Side-chain changes in a nanobody directed at the ribonuclease VapC

An arginine projects from a helix of the alphaproteobacterial ribonuclease VapC, placing a positive charge beside a patch of methionine, leucine and isoleucine. This surface and its neighbouring loops are the target of a 113-residue nanobody. All structures and outcomes here are computational predictions, and none is a laboratory measurement.

Target sequence: MRFLVDTNVISEIRKRERADPNVIRWVSQTPAEDIGTSVLVLAEIRRGIELKRRNDPLQAKSLDRWFSQMRARLADRVIPIDETTAETLAILGIPNPLPLIDSLLAATAKVHGLTLVTRNITDIAATGVSLLDPFAAS

Starting binder sequence: QVQLQESGGGLVQAGGSLRLSCAASGNTIKGDSMGWYRQAPGKEREFVAAILFLGVTFYADSVKGRFTISRDNAKNTVYLQMNSLKPEDTAVYYCASLPYNYWGQGTQVTVSS

Both chains are numbered sequentially, without an antibody numbering scheme. The arginine is target R73. In the starting model, the binder's CDR2 covers the hydrophobic patch and reaches the target loop bearing R16 and E17, while CDR1 and CDR3 meet target residues 28 to 33. Each variant is built on and compared with the baseline, the best design up to that point.

Variant 1. Status of D32N+F58L: predicted affinity improves over the starting design. In CDR1, N32 drops the negative charge but keeps the hydrogen bond to the backbone of target A32. In CDR2, the smaller L58 stays against target R16 and E17 and gives up target I24. Binder L54 now reaches target I13, and the backbone of binder Y59 bonds to target E17. CDR2 may therefore seat more snugly, although neither mutation can be credited alone. Both enter the baseline.

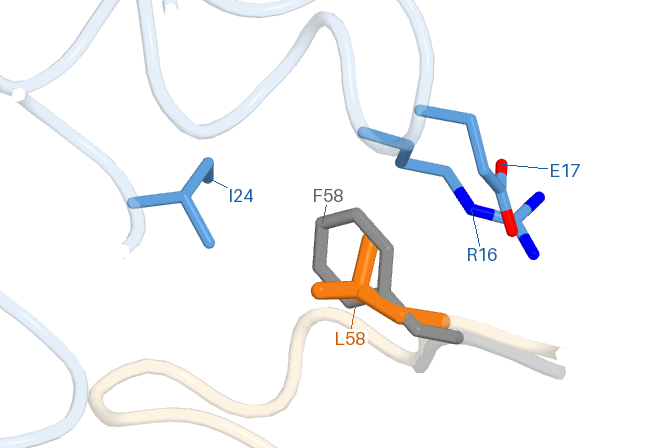
F58L beside target R16, E17 and I24, with the old side chain gray, the new one orange and target residues blue. Here and below, any dashes link polar atoms that lie close in one sampled model; the text counts only contacts that most of the models share.

Variant 2. Probably, K30V+L58K leaves the binder holding the target far less tightly. No reliable complex emerges. K30, in CDR1, only grazes target A32 in the baseline, whereas L58 rests against target R16 and E17. A lysine there might be repelled by the arginine, but the contribution of each mutation is unknown. The baseline stands.

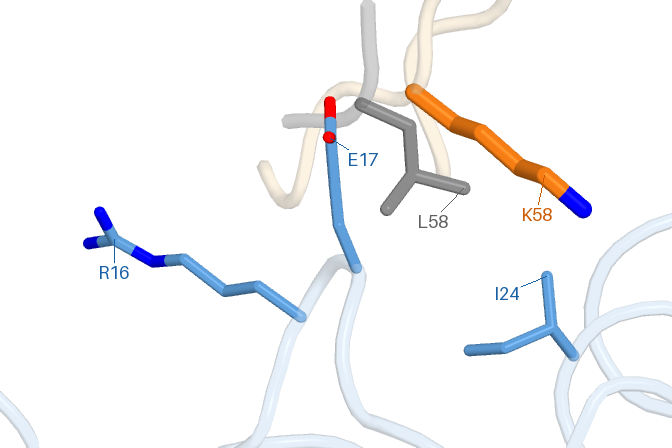
L58K with target R16, E17 and I24.

Variant 3. The predicted effect of S33E+G55E on target engagement is a large reduction. The binder cannot be placed with confidence. In the baseline, S33 of CDR1 sits against target S28, and G55 of CDR2 just brushes target R73. A long, charged glutamate may not fit where the serine lies, though either mutation could be responsible. Neither is kept.

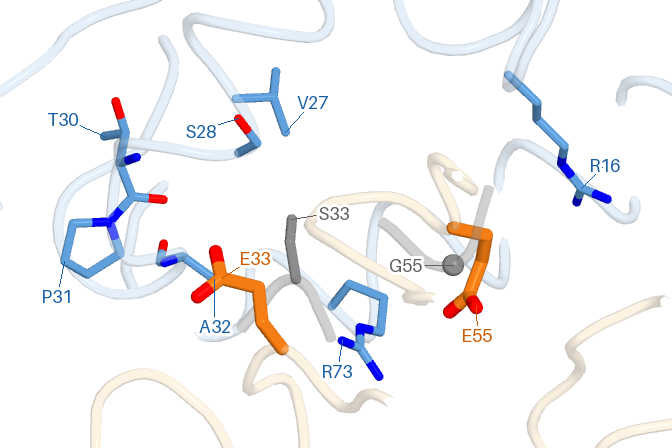
S33E+G55E with target R16, V27, S28, T30, P31, A32 and R73.

Variant 4. Status of G55D: computed affinity rises above the baseline. Where glycine offers almost no contact, aspartate lies against target R73 and forms a salt bridge with it. Binder L54 loses its contact with target I13 and its backbone hydrogen bond to R73. In this background, the charge pair appears to outweigh those losses. G55D is carried forward.

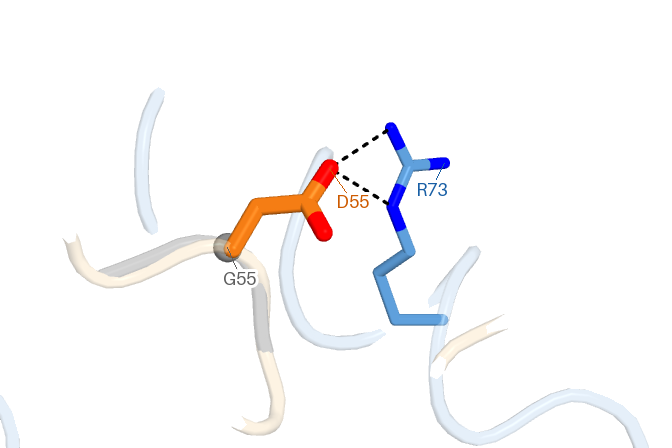
G55D next to target R73.

Variant 5. L58F+Y59F probably leaves the binder less tightly bound. Restoring F58 recovers the contact with target I24, but F59 lacks the backbone hydrogen bond that Y59 makes to target E17, and binder L54 leaves target L74. Because the lost bond involves the main chain, a shift of CDR2 is a likelier cause than removal of the tyrosine hydroxyl as such. The baseline is unchanged.

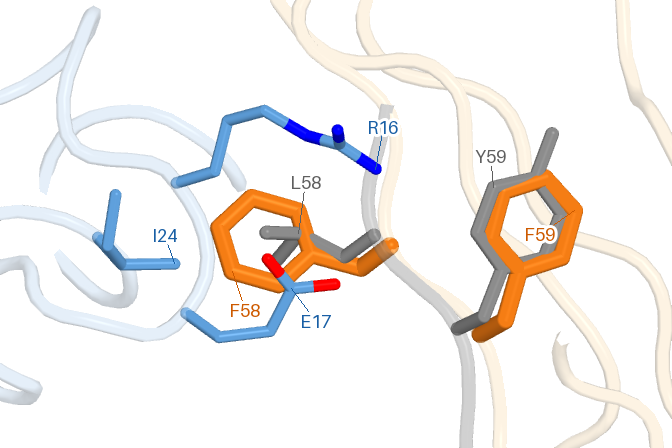
L58F+Y59F near target R16, E17 and I24.

Variant 6. With F53V+L58S, modelled engagement falls far below the baseline. V53, in CDR2, still meets target V27, A32 and I35, though with much less nonpolar surface than phenylalanine. S58 leaves target R16 and scarcely reaches E17, and the backbone bond from binder Y59 to E17 disappears. Shrinking both side chains plausibly loosens CDR2 at two points. The pair is discarded.

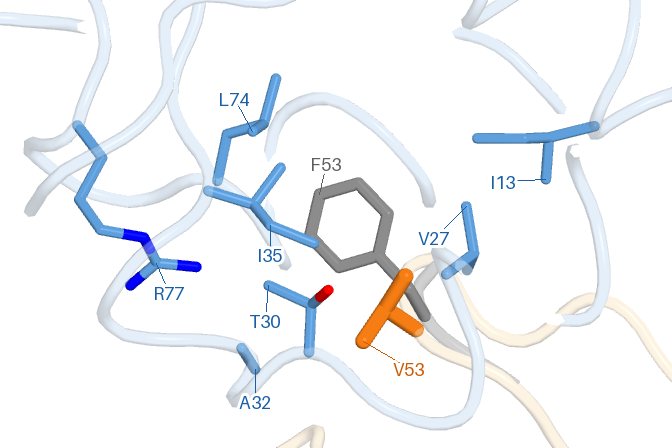
F53V with target I13, V27, T30, A32, I35, L74 and R77.

Variant 7. Status of G31K+Y59F: predicted affinity is greatly diminished. The model offers no dependable arrangement of the two proteins. In the baseline, G31 of CDR1 is in marginal contact with target A32, and the Y59 backbone bonds to target E17. Lysine could crowd CDR1 or restrict its backbone, but Y59F also appears in variant 5, so blame cannot be assigned. The baseline remains.

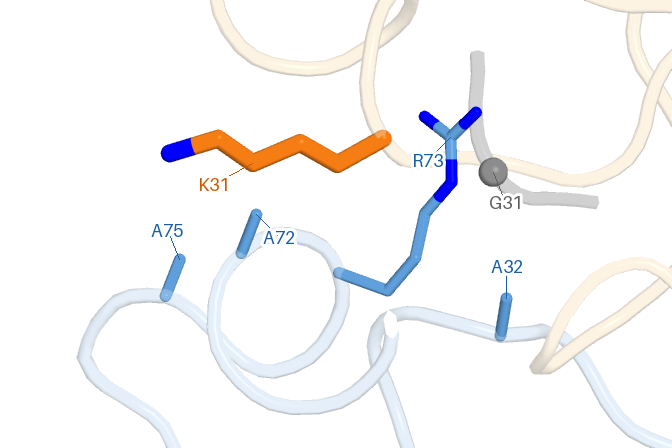
G31K with target A32, A72, R73 and A75.

Variant 8. Probably, T57Q leaves the binder holding the target about as tightly as before. T57, in CDR2, bonds to target R16 through both backbone and side chain. Glutamine preserves only the backbone bond, which suggests that the side-chain bond is dispensable. The baseline keeps threonine.

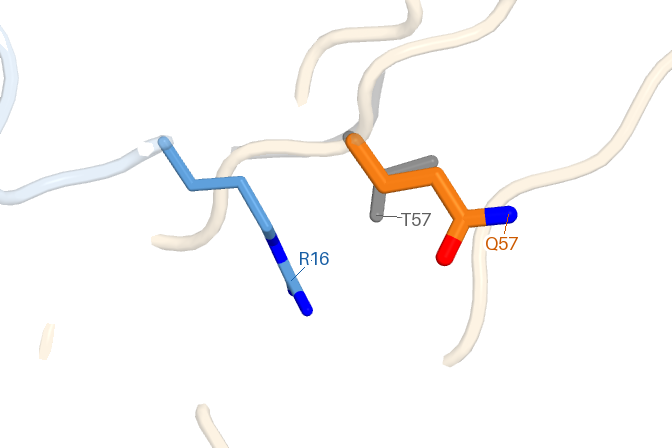
T57Q beside target R16.

Variant 9. The computed effect of T57L on engagement is a steep decline. Leucine makes no hydrogen bond to target R16 and only skims R16 and E17. Binder L58 also leaves R16, D55 lies less closely against target R73, and L54 trades target L74 for I13 and R73. Framework R71 of the binder approaches the like-charged R73. Taken with variant 8, this suggests that a polar residue at 57 helps hold the backbone against R16. T57 stays.

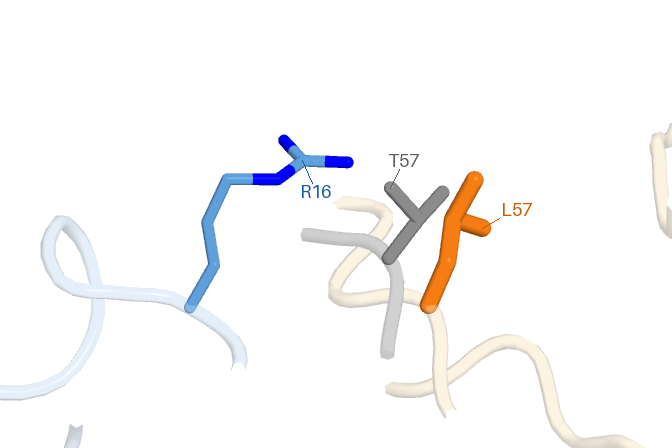
T57L beside target R16.

Variant 10. Status of L52I+P99T: predicted affinity exceeds that of the baseline. I52, in CDR2, retains target I24 and releases S28. In CDR3, threonine supplies a backbone NH and a hydroxyl, both absent from proline. T99 bonds to the target S28 backbone through main chain and side chain, keeping contact with target P31 but not Q29 or T30.

Elsewhere, binder G31 forms a main-chain bond with target A32 as N32 loses its own bond there. Binder F53 gains target I13, framework K64 pairs with target E17, and binder V56 leaves target R16. The new hydrogen bonds are a plausible source of the gain, but the mutations are not tested separately. Both join the baseline.

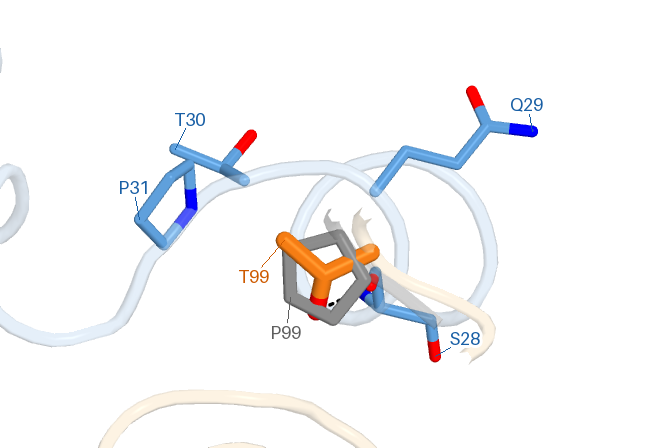
P99T with target S28, Q29, T30 and P31.

Variant 11. V56L+T99N is expected to leave the binder much less tightly bound. L56, in CDR2, contacts target I13 as valine does. N99 bonds to the backbone of target S28 and T30 and touches Q29, but lacks the main-chain pairing with S28 and the contact with P31. Binder S33 gains a bond to the S28 backbone, while binder G31 and Y100 lose target A32 and P31, respectively. The new polar contacts apparently cannot replace the old arrangement, though added bulk at 56 may also matter. Neither mutation is retained.

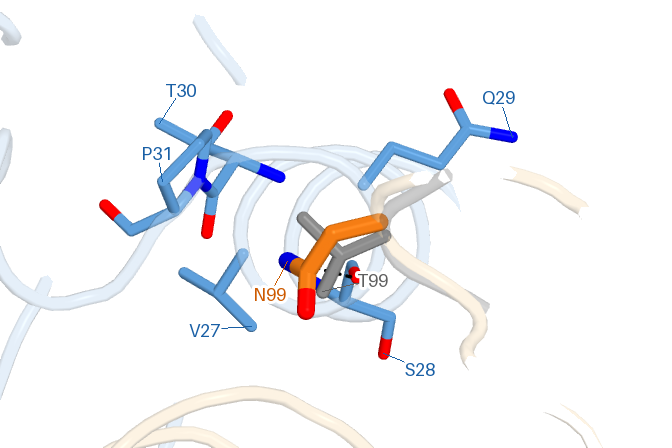
T99N with target V27, S28, Q29, T30 and P31.

Variant 12. Under L54Y+L98D, predicted engagement drops sharply. No trustworthy binding geometry is found. In the baseline, L54 of CDR2 nestles against target M70 and L74, and L98 of CDR3 covers target S28. Tyrosine may be too large for the first site, and aspartate may be costly to bury at the second. The baseline holds.

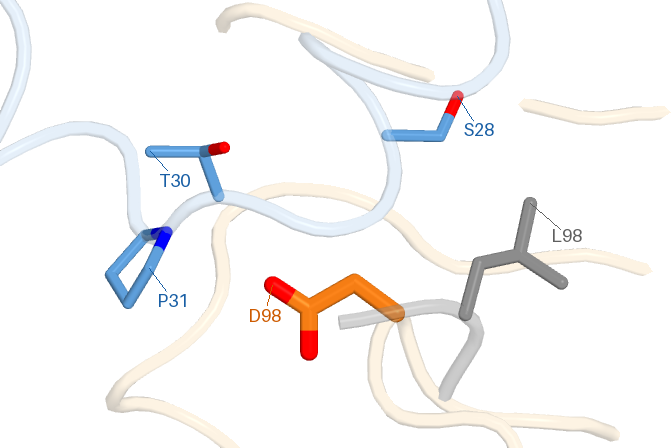
L98D with target S28, T30 and P31, the variant superimposed on the earlier design's pose.

Variant 13. Status of L54E: modelled affinity is lower than the baseline's. Glutamate abandons target M70 and L74 for A32 and makes no salt bridge with R73. The binder shifts, bringing F53 against target M70 and R73, and V56 against R73. The hydrophobic patch seems a poor home for a carboxylate. L54 is kept.

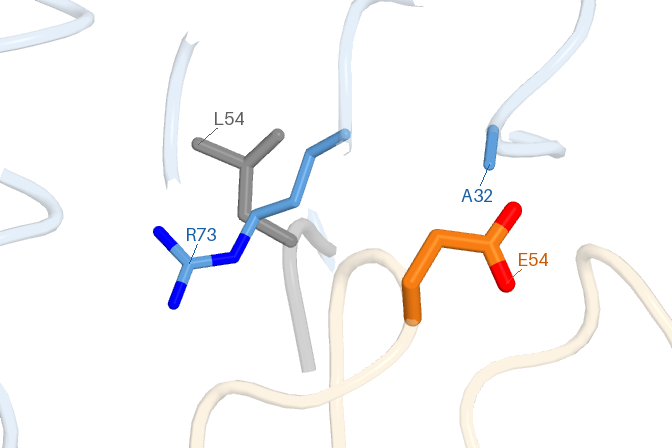
L54E with target A32 and R73, the old binder superimposed on the new pose.

Variant 14. Probably, D55G leaves the binder about as tightly bound as the baseline. The reversion removes the salt bridge and most contact with target R73, but binder L54 regains its backbone bond to that arginine. This exchange may compensate, and the advantage of aspartate in variant 4 seems to depend on the surrounding sequence. D55 remains in the baseline.

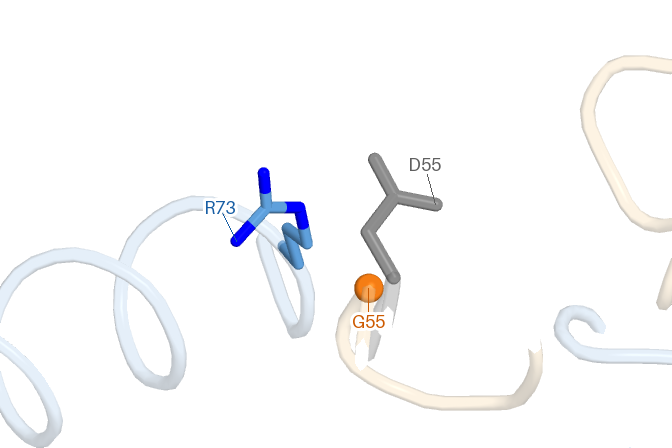
D55G next to target R73.

Variant 15. The predicted effect of L54F+D55S on engagement is a reduction. F54 reaches target V5, I10, I13, V27, I35 and M70, with a backbone bond to W66. S55 exchanges the R73 salt bridge for contact with target Q69 and M70 and a bond to the M70 backbone. Binder F53 moves from target I13 and V27 to R73 and L74, and N32 replaces G31 in bonding to target A32. The broader contacts at 54 do not explain the decline, which may reflect displacement of F53. The pair is not adopted.

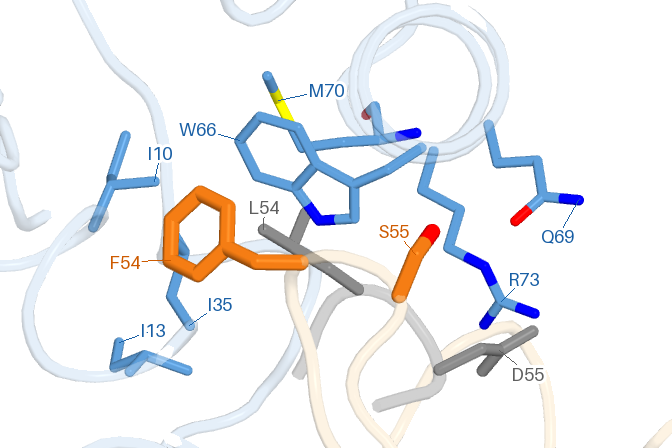
L54F+D55S with target I10, I13, I35, W66, Q69, M70 and R73.

The best design overall is variant 10, carrying D32N+L52I+G55D+F58L+P99T. Its interface is modelled with confidence, and it is predicted to bind far better than the starting design.

Final binder sequence: QVQLQESGGGLVQAGGSLRLSCAASGNTIKGNSMGWYRQAPGKEREFVAAIIFLDVTLYADSVKGRFTISRDNAKNTVYLQMNSLKPEDTAVYYCASLTYNYWGQGTQVTVSS

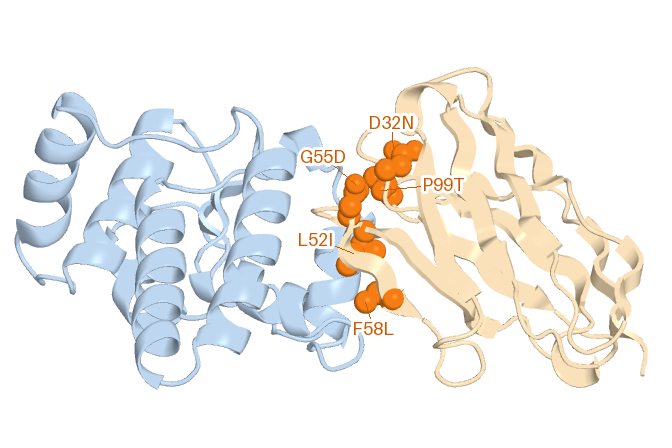
The final complex, with the target pale blue, the binder pale orange and side chains that differ from the start as orange spheres.

The predictions favor a hydrophobic CDR2: binder F53 against target I13, V27, A32 and I35, and L54 against target M70 and L74, supported by aliphatic residues at 52, 56 and 58. They favor a polar residue at binder 57 and preservation of the backbone bonds to target R16 and E17. Aspartate at binder 55 suits target R73, although glycine does about as well in the final background. In CDR3, threonine at 99 is favored against target S28 and P31. Glutamate at binder 54 and leucine at 57 are disfavored individually. Evidence from paired mutations also cautions against aromatics at 54, smaller residues at 53 and 58, and new charges at 31, 33, 58 or 98.